The target is a DUF493 domain-containing protein from Succinimonas, possibly a single domain of it.

Target sequence: MIAAAFGEVLNFPCSVKFRFIGENSGELHDNVRKFFTEDLRIVPAEIAPGRISKNGRYLTLNVTVEVSSEDMMNTVYREGARVPLVVHVL

Starting nanobody, numbered sequentially along the chain: QVQLQESGGGLVQAGGSLRLSCAASGSTSDILKTGWYRQAPGKEREFVAAIDDNGFAFYADSVKGRFTISRDNAKNTVYLQMNSLKPEDTAVYYCAVLVFGDDLETYWGQGTQVTVSS

The two are predicted to dock like this:
């Protein structure tokens, strides 16, 4: 999956809020945090819980982070979806 | 429950254009992303394009620059404008929606045939 040309819509660096949707377990937050801090080597300004599916199985984590380039945007969408327990990044 | 109706497929000569439509009905308020996938005979289904509820569009490498995805929220319809069509674009095209409601679910349309002749 290849993201659109974000440079036409966004001026980098900028603050972006991503939605990491994953299984609603106690490990989801730490898995997402480690993706940013360990793999991307950046500290998110915030990781906040968002929507929970009505059956409780899925949780959205809203991650606010400074994004330095279009390549970083594309990396978050591509590699973020492979983080344990994560099923979608929006 | 979400129902999807694809339309706009058909036969077209190489270099031509088609516009596919995916009309969603039912419980459409929780749609997070709408995508197009295609499957040619003897091949695995592959991603073509998607548009999320923020309006960001995503494309497979093979169609980037030739296909454009767009959304009309008033009609609950997503379009795929396909330009500069090639014989290798021949496939059944499926619309799919990701819905975050009672559960996290993907709903699929029935598919529409696109045939590009040389």
């Amino acid at each position: 999956m290849i993201a659109a040309a974000f440079g036409e819509v966004l001026n980098f660096p900028c603050s972006v809020k991503f939605r990491f949707i994953g299984e609603n377990s106690g490990e989801l937050h730490d898995n997402v945090r480690k993706f940013f801090t360990e793999d991307l080597r950046i500290v998110p300004a915030e990781i906040a819980p968002g929507r929970i599916s009505k059956n409780g199985r899925y949780l959205t984590l809203n991650v606010t982070v400074e994004v330095s380039s279009e390549d970083m945007m594309n990396t978050v969408y591509r590699e973020g979806a492979r983080v344990p327990l994560v099923v979608h990044v929006l | 429950q979400v129902q999807l109706q694809e339309s706009g497929g058909g036969l077209v000569q190489a270099g031509g254009s088609l516009r596919l439509s995916c009309a969603a009905s039912g419980s459409t308020s929780d749609i997070l992303k709408t995508g197009w996938y295609r499957q040619a005979p003897g091949k695995e289904r592959e991603f073509v394009a998607a548009i999320d509820d923020n309006g960001f569009a995503f494309y497979a490498d093979s169609v980037k620059g030739r296909f454009t995805i767009s959304r009309d929220n008033a009609k609950n319809t997503v379009y795929l404008q396909m330009n500069s069509l090639k014989p290798e674009d021949t496939a059944v095209y499926y619309c799919a929606v990701l819905v975050f409601g009672d559960d996290l679910e993907t709903y699929w349309g029935q598919g529409t045939q696109v045939t590009v002749s040389s």

All structures here are modelled, and every stated effect on binding comes from a computed score for the interface rather than from experiment.

The first step applies L32F + D102Q to the starting design, which serves as the reference. In CDR1, L32 rests on target L90, while D102 in CDR3 forms a salt bridge with target K54 and backbone hydrogen bonds to K54 and N55. Predicted binding is reduced. F32 reaches further, to target I21 and R51, but neutral Q102 keeps only the bonds to N55. Losing hold of K54 may outweigh the added packing.

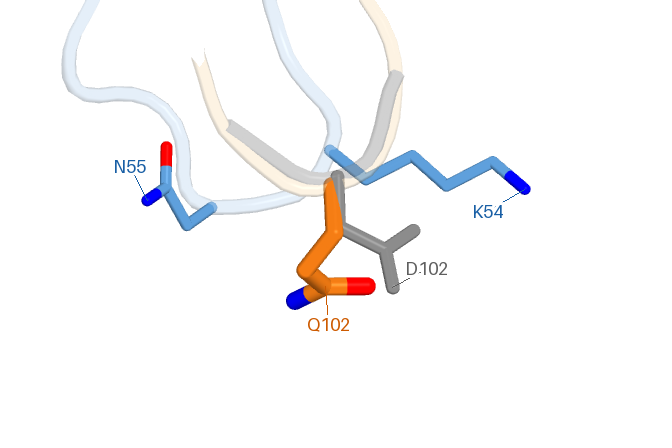
D102Q beside target K54 and N55, with the old side chain in gray, the new one in orange and target residues in blue. Here and below, any dashes link polar atoms that lie close in one sampled model; the text follows the consensus of the predictions, so the two can differ.

L32Y + G101L again replaces the leucine on target L90, along with a CDR3 glycine whose backbone bonds to that of target K54. The variant is far inferior by the score. No reliable binding arrangement emerges, so its contacts cannot be read. Glycine may permit a loop shape that leucine resists, although the tyrosine could also be responsible.

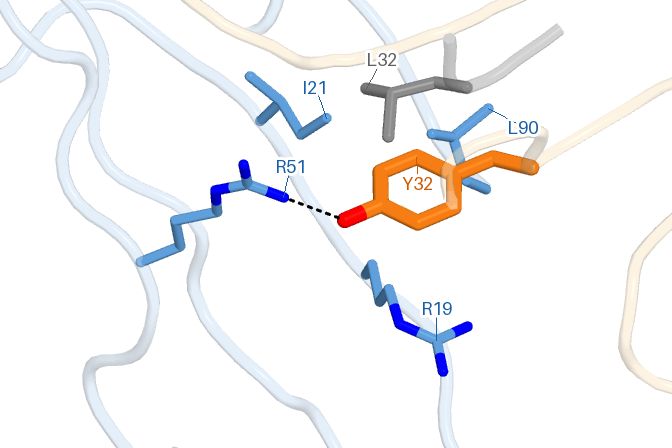
L32Y with target R19, I21, R51 and L90.

In D53M + F100I, the swaps remove a CDR2 salt bridge to target R19 and a CDR3 ring lying against target I21, R51, I52, S53 and Y58. Predicted binding is essentially unchanged, and the reference stays. M53 packs against R19, and I100 retains the backbone bond to R51 and packing on R51 and S53. New contacts, from binder L32 to target I21 and binder N54 to the backbone of target K17, may offset the losses.

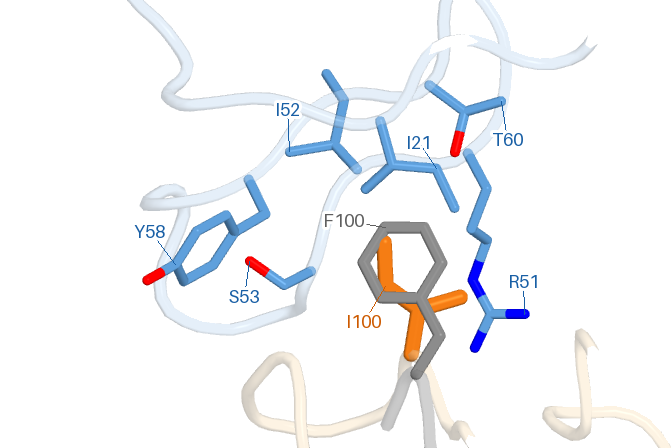
F100I among target I21, R51, I52, S53, Y58 and T60.

F56I + D102Y alters a CDR2 phenylalanine that only grazes target Y77, and the aspartate paired with target K54. This design is superior by the score and becomes the reference. I56 finds a nonpolar partner in target F6. Y102 gives up the salt bridge but, unlike the earlier glutamine, preserves backbone bonds to both K54 and N55 and packs on both. Charge therefore seems dispensable at 102, though the gain could come from either swap.

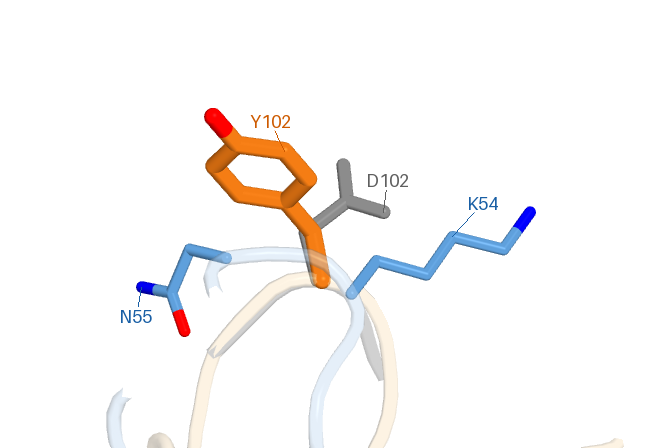
D102Y next to target K54 and N55.

The next step is N54S + D103E. Binder N54, in CDR2, brushes target R19, whereas D103 in CDR3 packs on and hydrogen-bonds to target N55 and makes a salt bridge with target R57. The score rates the result inferior. S54 is as marginal as its predecessor, but E103 leaves both partners and lies on target Y58. Since the charge is retained, the extra methylene probably misplaces the carboxylate.

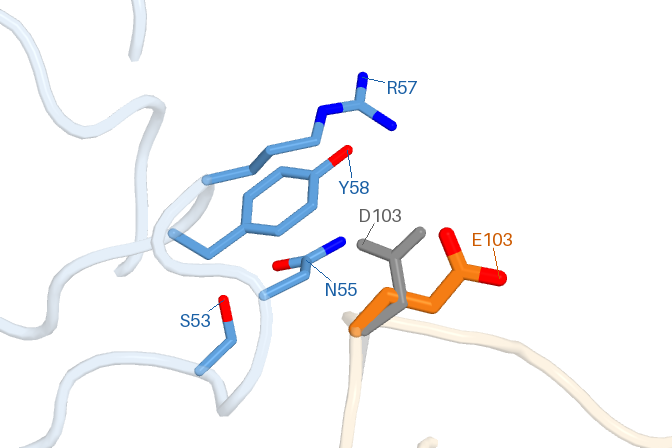
D103E with target S53, N55, R57 and Y58.

D30T + D103I removes two acids, the one in CDR1 paired with target R51 and the one held by target N55 and R57. Predicted binding is sharply reduced. The model cannot place this nanobody with confidence. Neither replacement can form a salt bridge, so the loss of two charged anchors is a plausible cause.

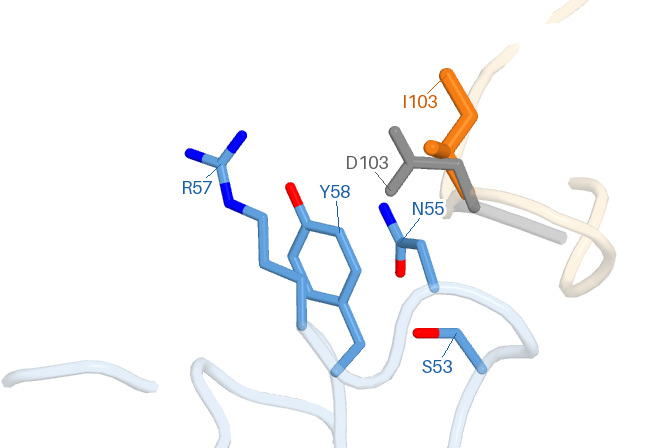
D103I and target S53, N55, R57 and Y58.

With A57I + F100L, the changes fall on a CDR2 alanine that shares a backbone bond with target A5, and on the ring covering target R51, I52, S53 and Y58. Predicted binding is improved, and both swaps enter the reference. I57 trades the A5 bond for packing on target F6, while L100 keeps the backbone bond to R51 and touches R51 and S53. As with isoleucine earlier, position 100 appears to manage without a ring, and extra nonpolar contact at F6 may supply the gain.

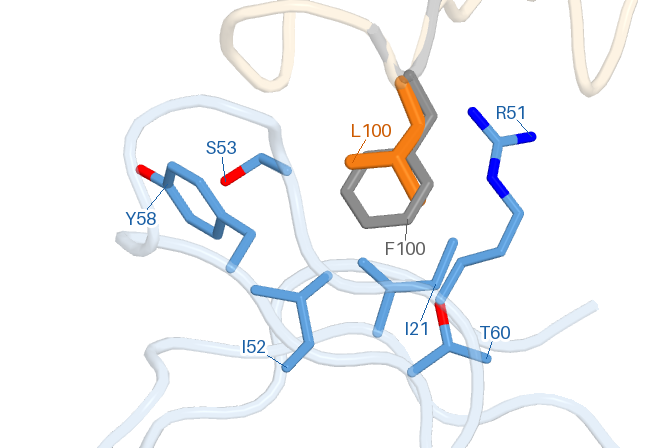
F100L amid target I21, R51, I52, S53, Y58 and T60.

L32A + I57P replaces the side chains resting on target L90 and F6, respectively. By the score, the outcome is markedly inferior. A32 scarcely reaches target R19 and L90, and P57 makes a backbone bond to target A5 but no longer packs on F6. Binder F47 and Y59 gain contacts with target I2 and A3, which apparently cannot repay the loss of two hydrophobic contacts.

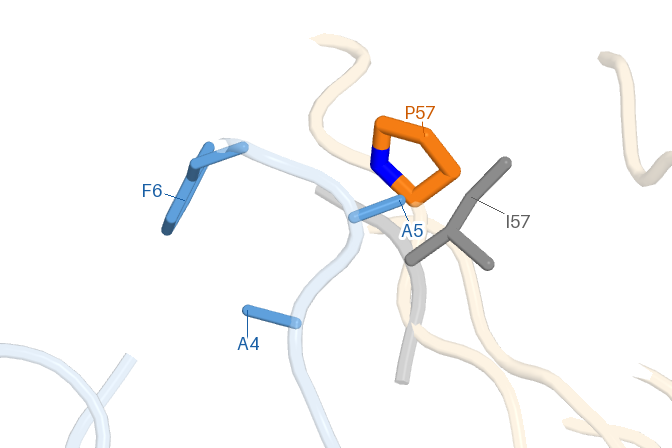
I57P alongside target A4, A5 and F6.

N54E + D103Q revisits the asparagine at the edge of target R19 and the aspartate bound to target N55 and R57. A large reduction in predicted binding follows. E54 gains salt bridges to target K17 and R19, but Q103 shifts onto target Y58. Binder Y102 also loses its backbone pairing with target K54 and N55, and binder L104 leaves target I21. This suggests that D103 helps to seat the surrounding loop.

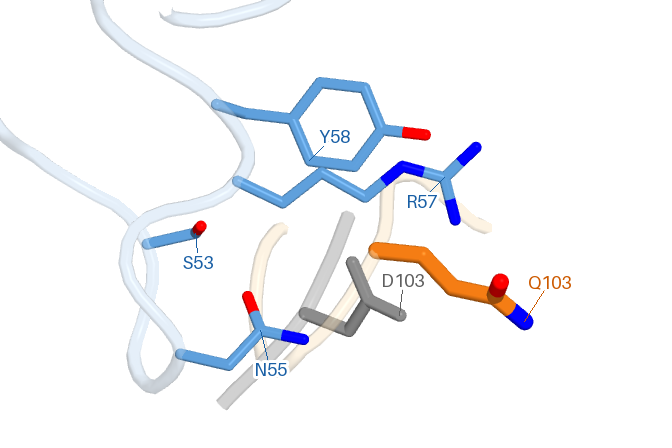
D103Q near target S53, N55, R57 and Y58.

D53Y + Y102I exchanges an acid paired with target R19 and the ring lying over target K54 and N55. The design proves far inferior by the score. Y53 hydrogen-bonds to R19 and packs on it and target L90, yet both its own salt bridge and the one from binder D52 to R19 disappear. I102 holds the backbone bonds without the packing. Poorer charge pairing and thinner coverage of the target loop may both contribute.

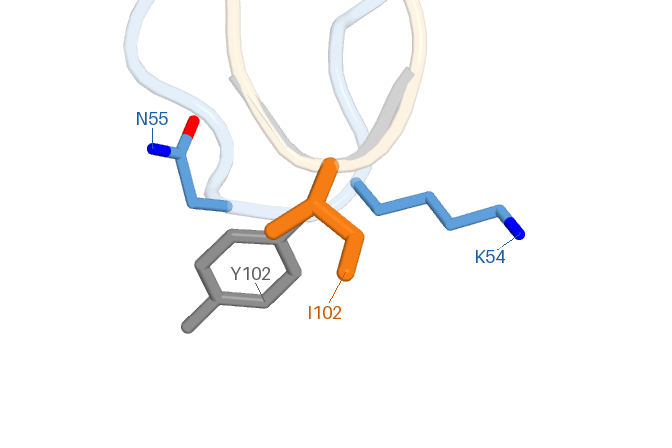
Y102I against target K54 and N55.

Y102N + D103S changes two neighbours that together grip target K54, N55 and R57. Predicted binding is greatly reduced. N102 retains only a backbone bond to N55, and S103 merely skims target Y58. These small polar residues seem unable to replace either the broad face of the ring or the charge of the acid.

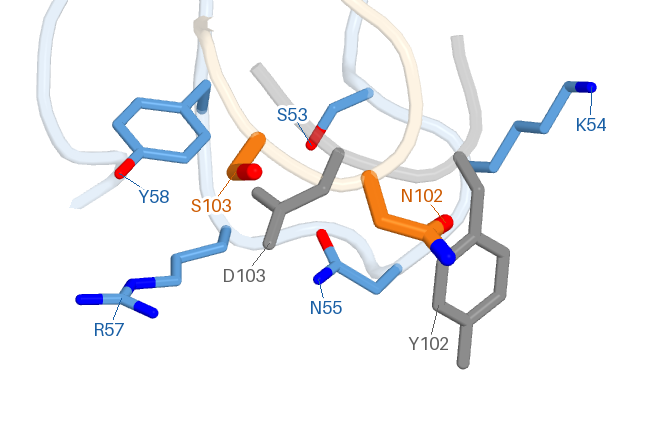
Y102N + D103S with target S53, K54, N55, R57 and Y58.

In L32E + D103G, the residues replaced are the leucine on target L90 and, once more, the partner of target N55 and R57. The score finds the pair strongly inferior. E32 bridges to target R19 and R51 instead of packing on L90, while G103 has only glancing contacts. New salt bridges in one region apparently do not compensate for an abandoned hydrophobic contact and a missing anchor in another.

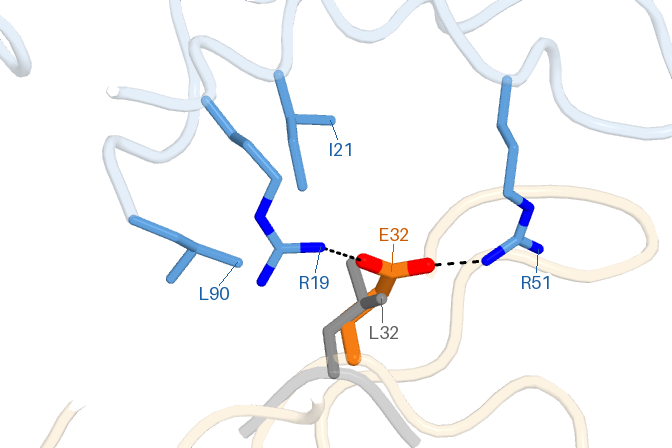
L32E among target R19, I21, R51 and L90.

D52T + N54E rearranges charge in CDR2, where D52 forms a salt bridge with target R19 and N54 hardly reaches it. The result is superior by the score and is carried forward as the reference. T52 packs on target L90, while E54 lies along R19 and bridges to both it and target K17. The acid is in effect moved to where it can serve two basic residues. Its presence here suggests that D103Q caused the earlier setback with N54E, though D52T may also matter.

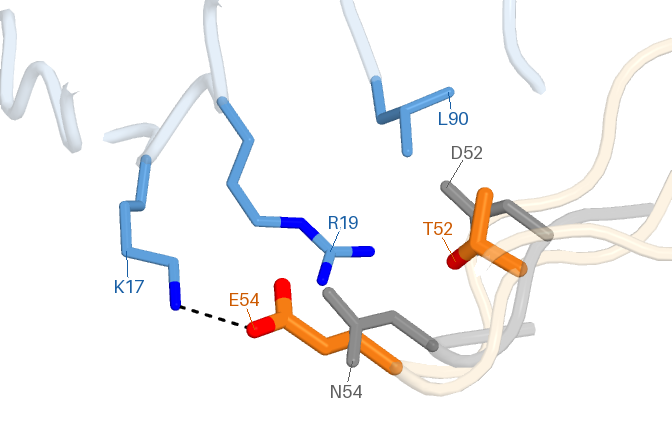
D52T + N54E with target K17, R19 and L90.

D53E + E54V modifies the two acids now facing target R19, the second of which also engages target K17. Predicted binding is reduced. E53 maintains its salt bridge, but V54 makes only faint contact with target F6 and R19. The forfeited pair of salt bridges at 54 is the likelier explanation.

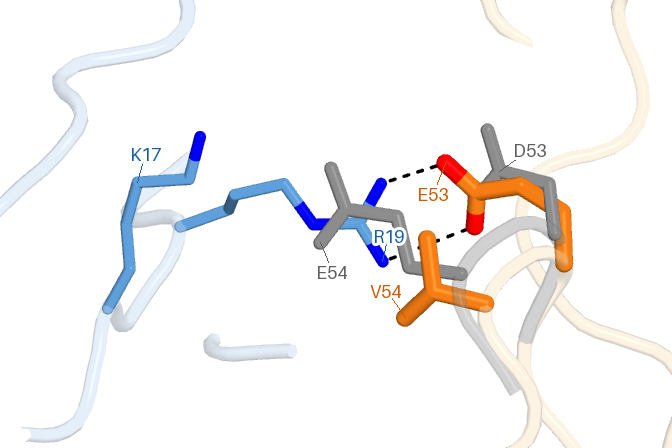
D53E + E54V facing target K17 and R19.

L98Y + L100K replaces two CDR3 leucines, one on target H88 and the other on target R51 and S53. This variant is much inferior by the score. Y98 still packs on H88, and K100 keeps the backbone bond to R51, but it brings a positive charge close to that arginine. Binder D30 also loses its salt bridge to R51, so unfavourable electrostatics is a reasonable inference.

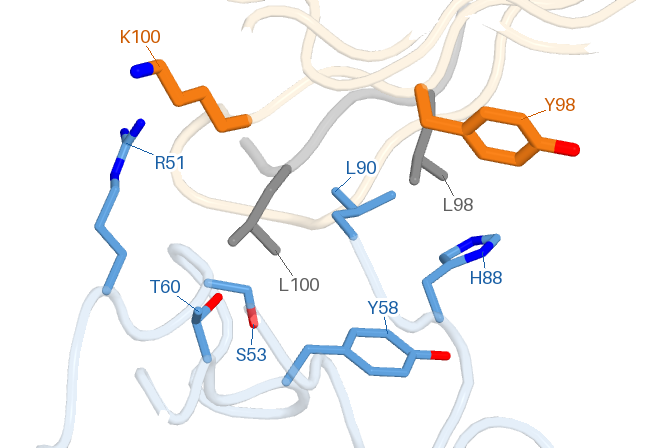
L98Y + L100K with target R51, S53, Y58, T60, H88 and L90.

D53Y + I57R acts on an acid paired with target R19 and on the isoleucine that, in the present reference, shares a backbone bond with target A5. Predicted binding is heavily reduced. Y53 barely meets R19, binder R57 only skirts target A3 through G7, and binder E54 loses its bridge to target K17. An arginine probably suits this nonpolar stretch poorly, and the tyrosine may disturb the acidic cluster, which would fit its earlier appearance.

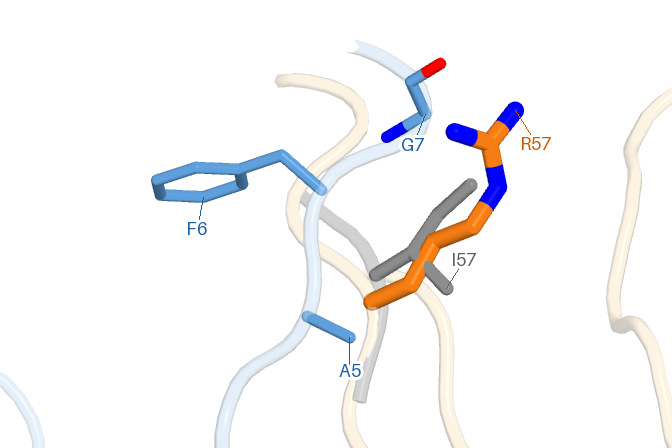
I57R beside target A5, F6 and G7.

I56T + Y59W changes the isoleucine on target F6 and a CDR2 tyrosine in light contact with target I2 and A3. By the score the two designs are comparable, so the reference is retained. T56 loses the F6 packing and W59 remains peripheral. The contacts do not explain why that loss costs so little.

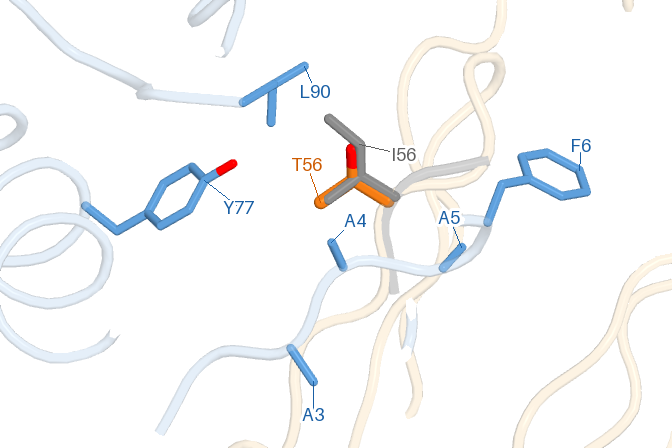
I56T with target A3, A4, A5, F6, Y77 and L90.

The best design overall carries D52T + N54E + F56I + A57I + F100L + D102Y. It is far superior to the start by the score, and its interface is predicted with confidence.

Final sequence: QVQLQESGGGLVQAGGSLRLSCAASGSTSDILKTGWYRQAPGKEREFVAAITDEGIIFYADSVKGRFTISRDNAKNTVYLQMNSLKPEDTAVYYCAVLVLGYDLETYWGQGTQVTVSS

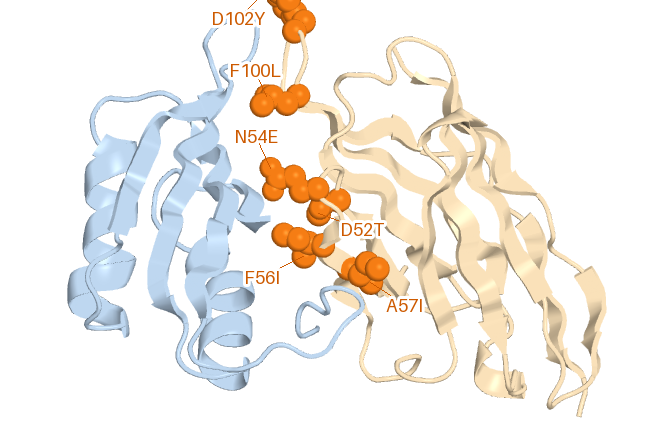
The final complex, with the target in pale blue, the binder in pale orange and side chains that differ from the start as orange spheres.

The predictions favor a binder that meets this target's basic residues with well-placed acids: D30 for target R51, D53 and E54 for target R19, E54 also for target K17, and D103 for target N55 and R57. Aspartate at 103 has the most consistent support, since every variant replacing it, even with glutamate, is inferior by the score. Position 53 is less strict, as methionine is tolerated in one pairing. In CDR3, the models favor G101 and Y102 pairing with the backbone of the target's K54–N55 loop, with the tyrosine ring covering both residues.

Nonpolar contact completes the modelled interface. Binder L32 and T52 rest on target L90, L98 and L104 on target H88, and L100 on target R51 and S53, while I56 and I57 lie along the target's N-terminal segment, although 56 accepts threonine. The predictions disfavor positive charge at binder positions 57 and 100, tyrosine at 53, proline at 57, and replacement of L32 or G101. Because every step combines two swaps, each of these preferences remains an inference from paired changes.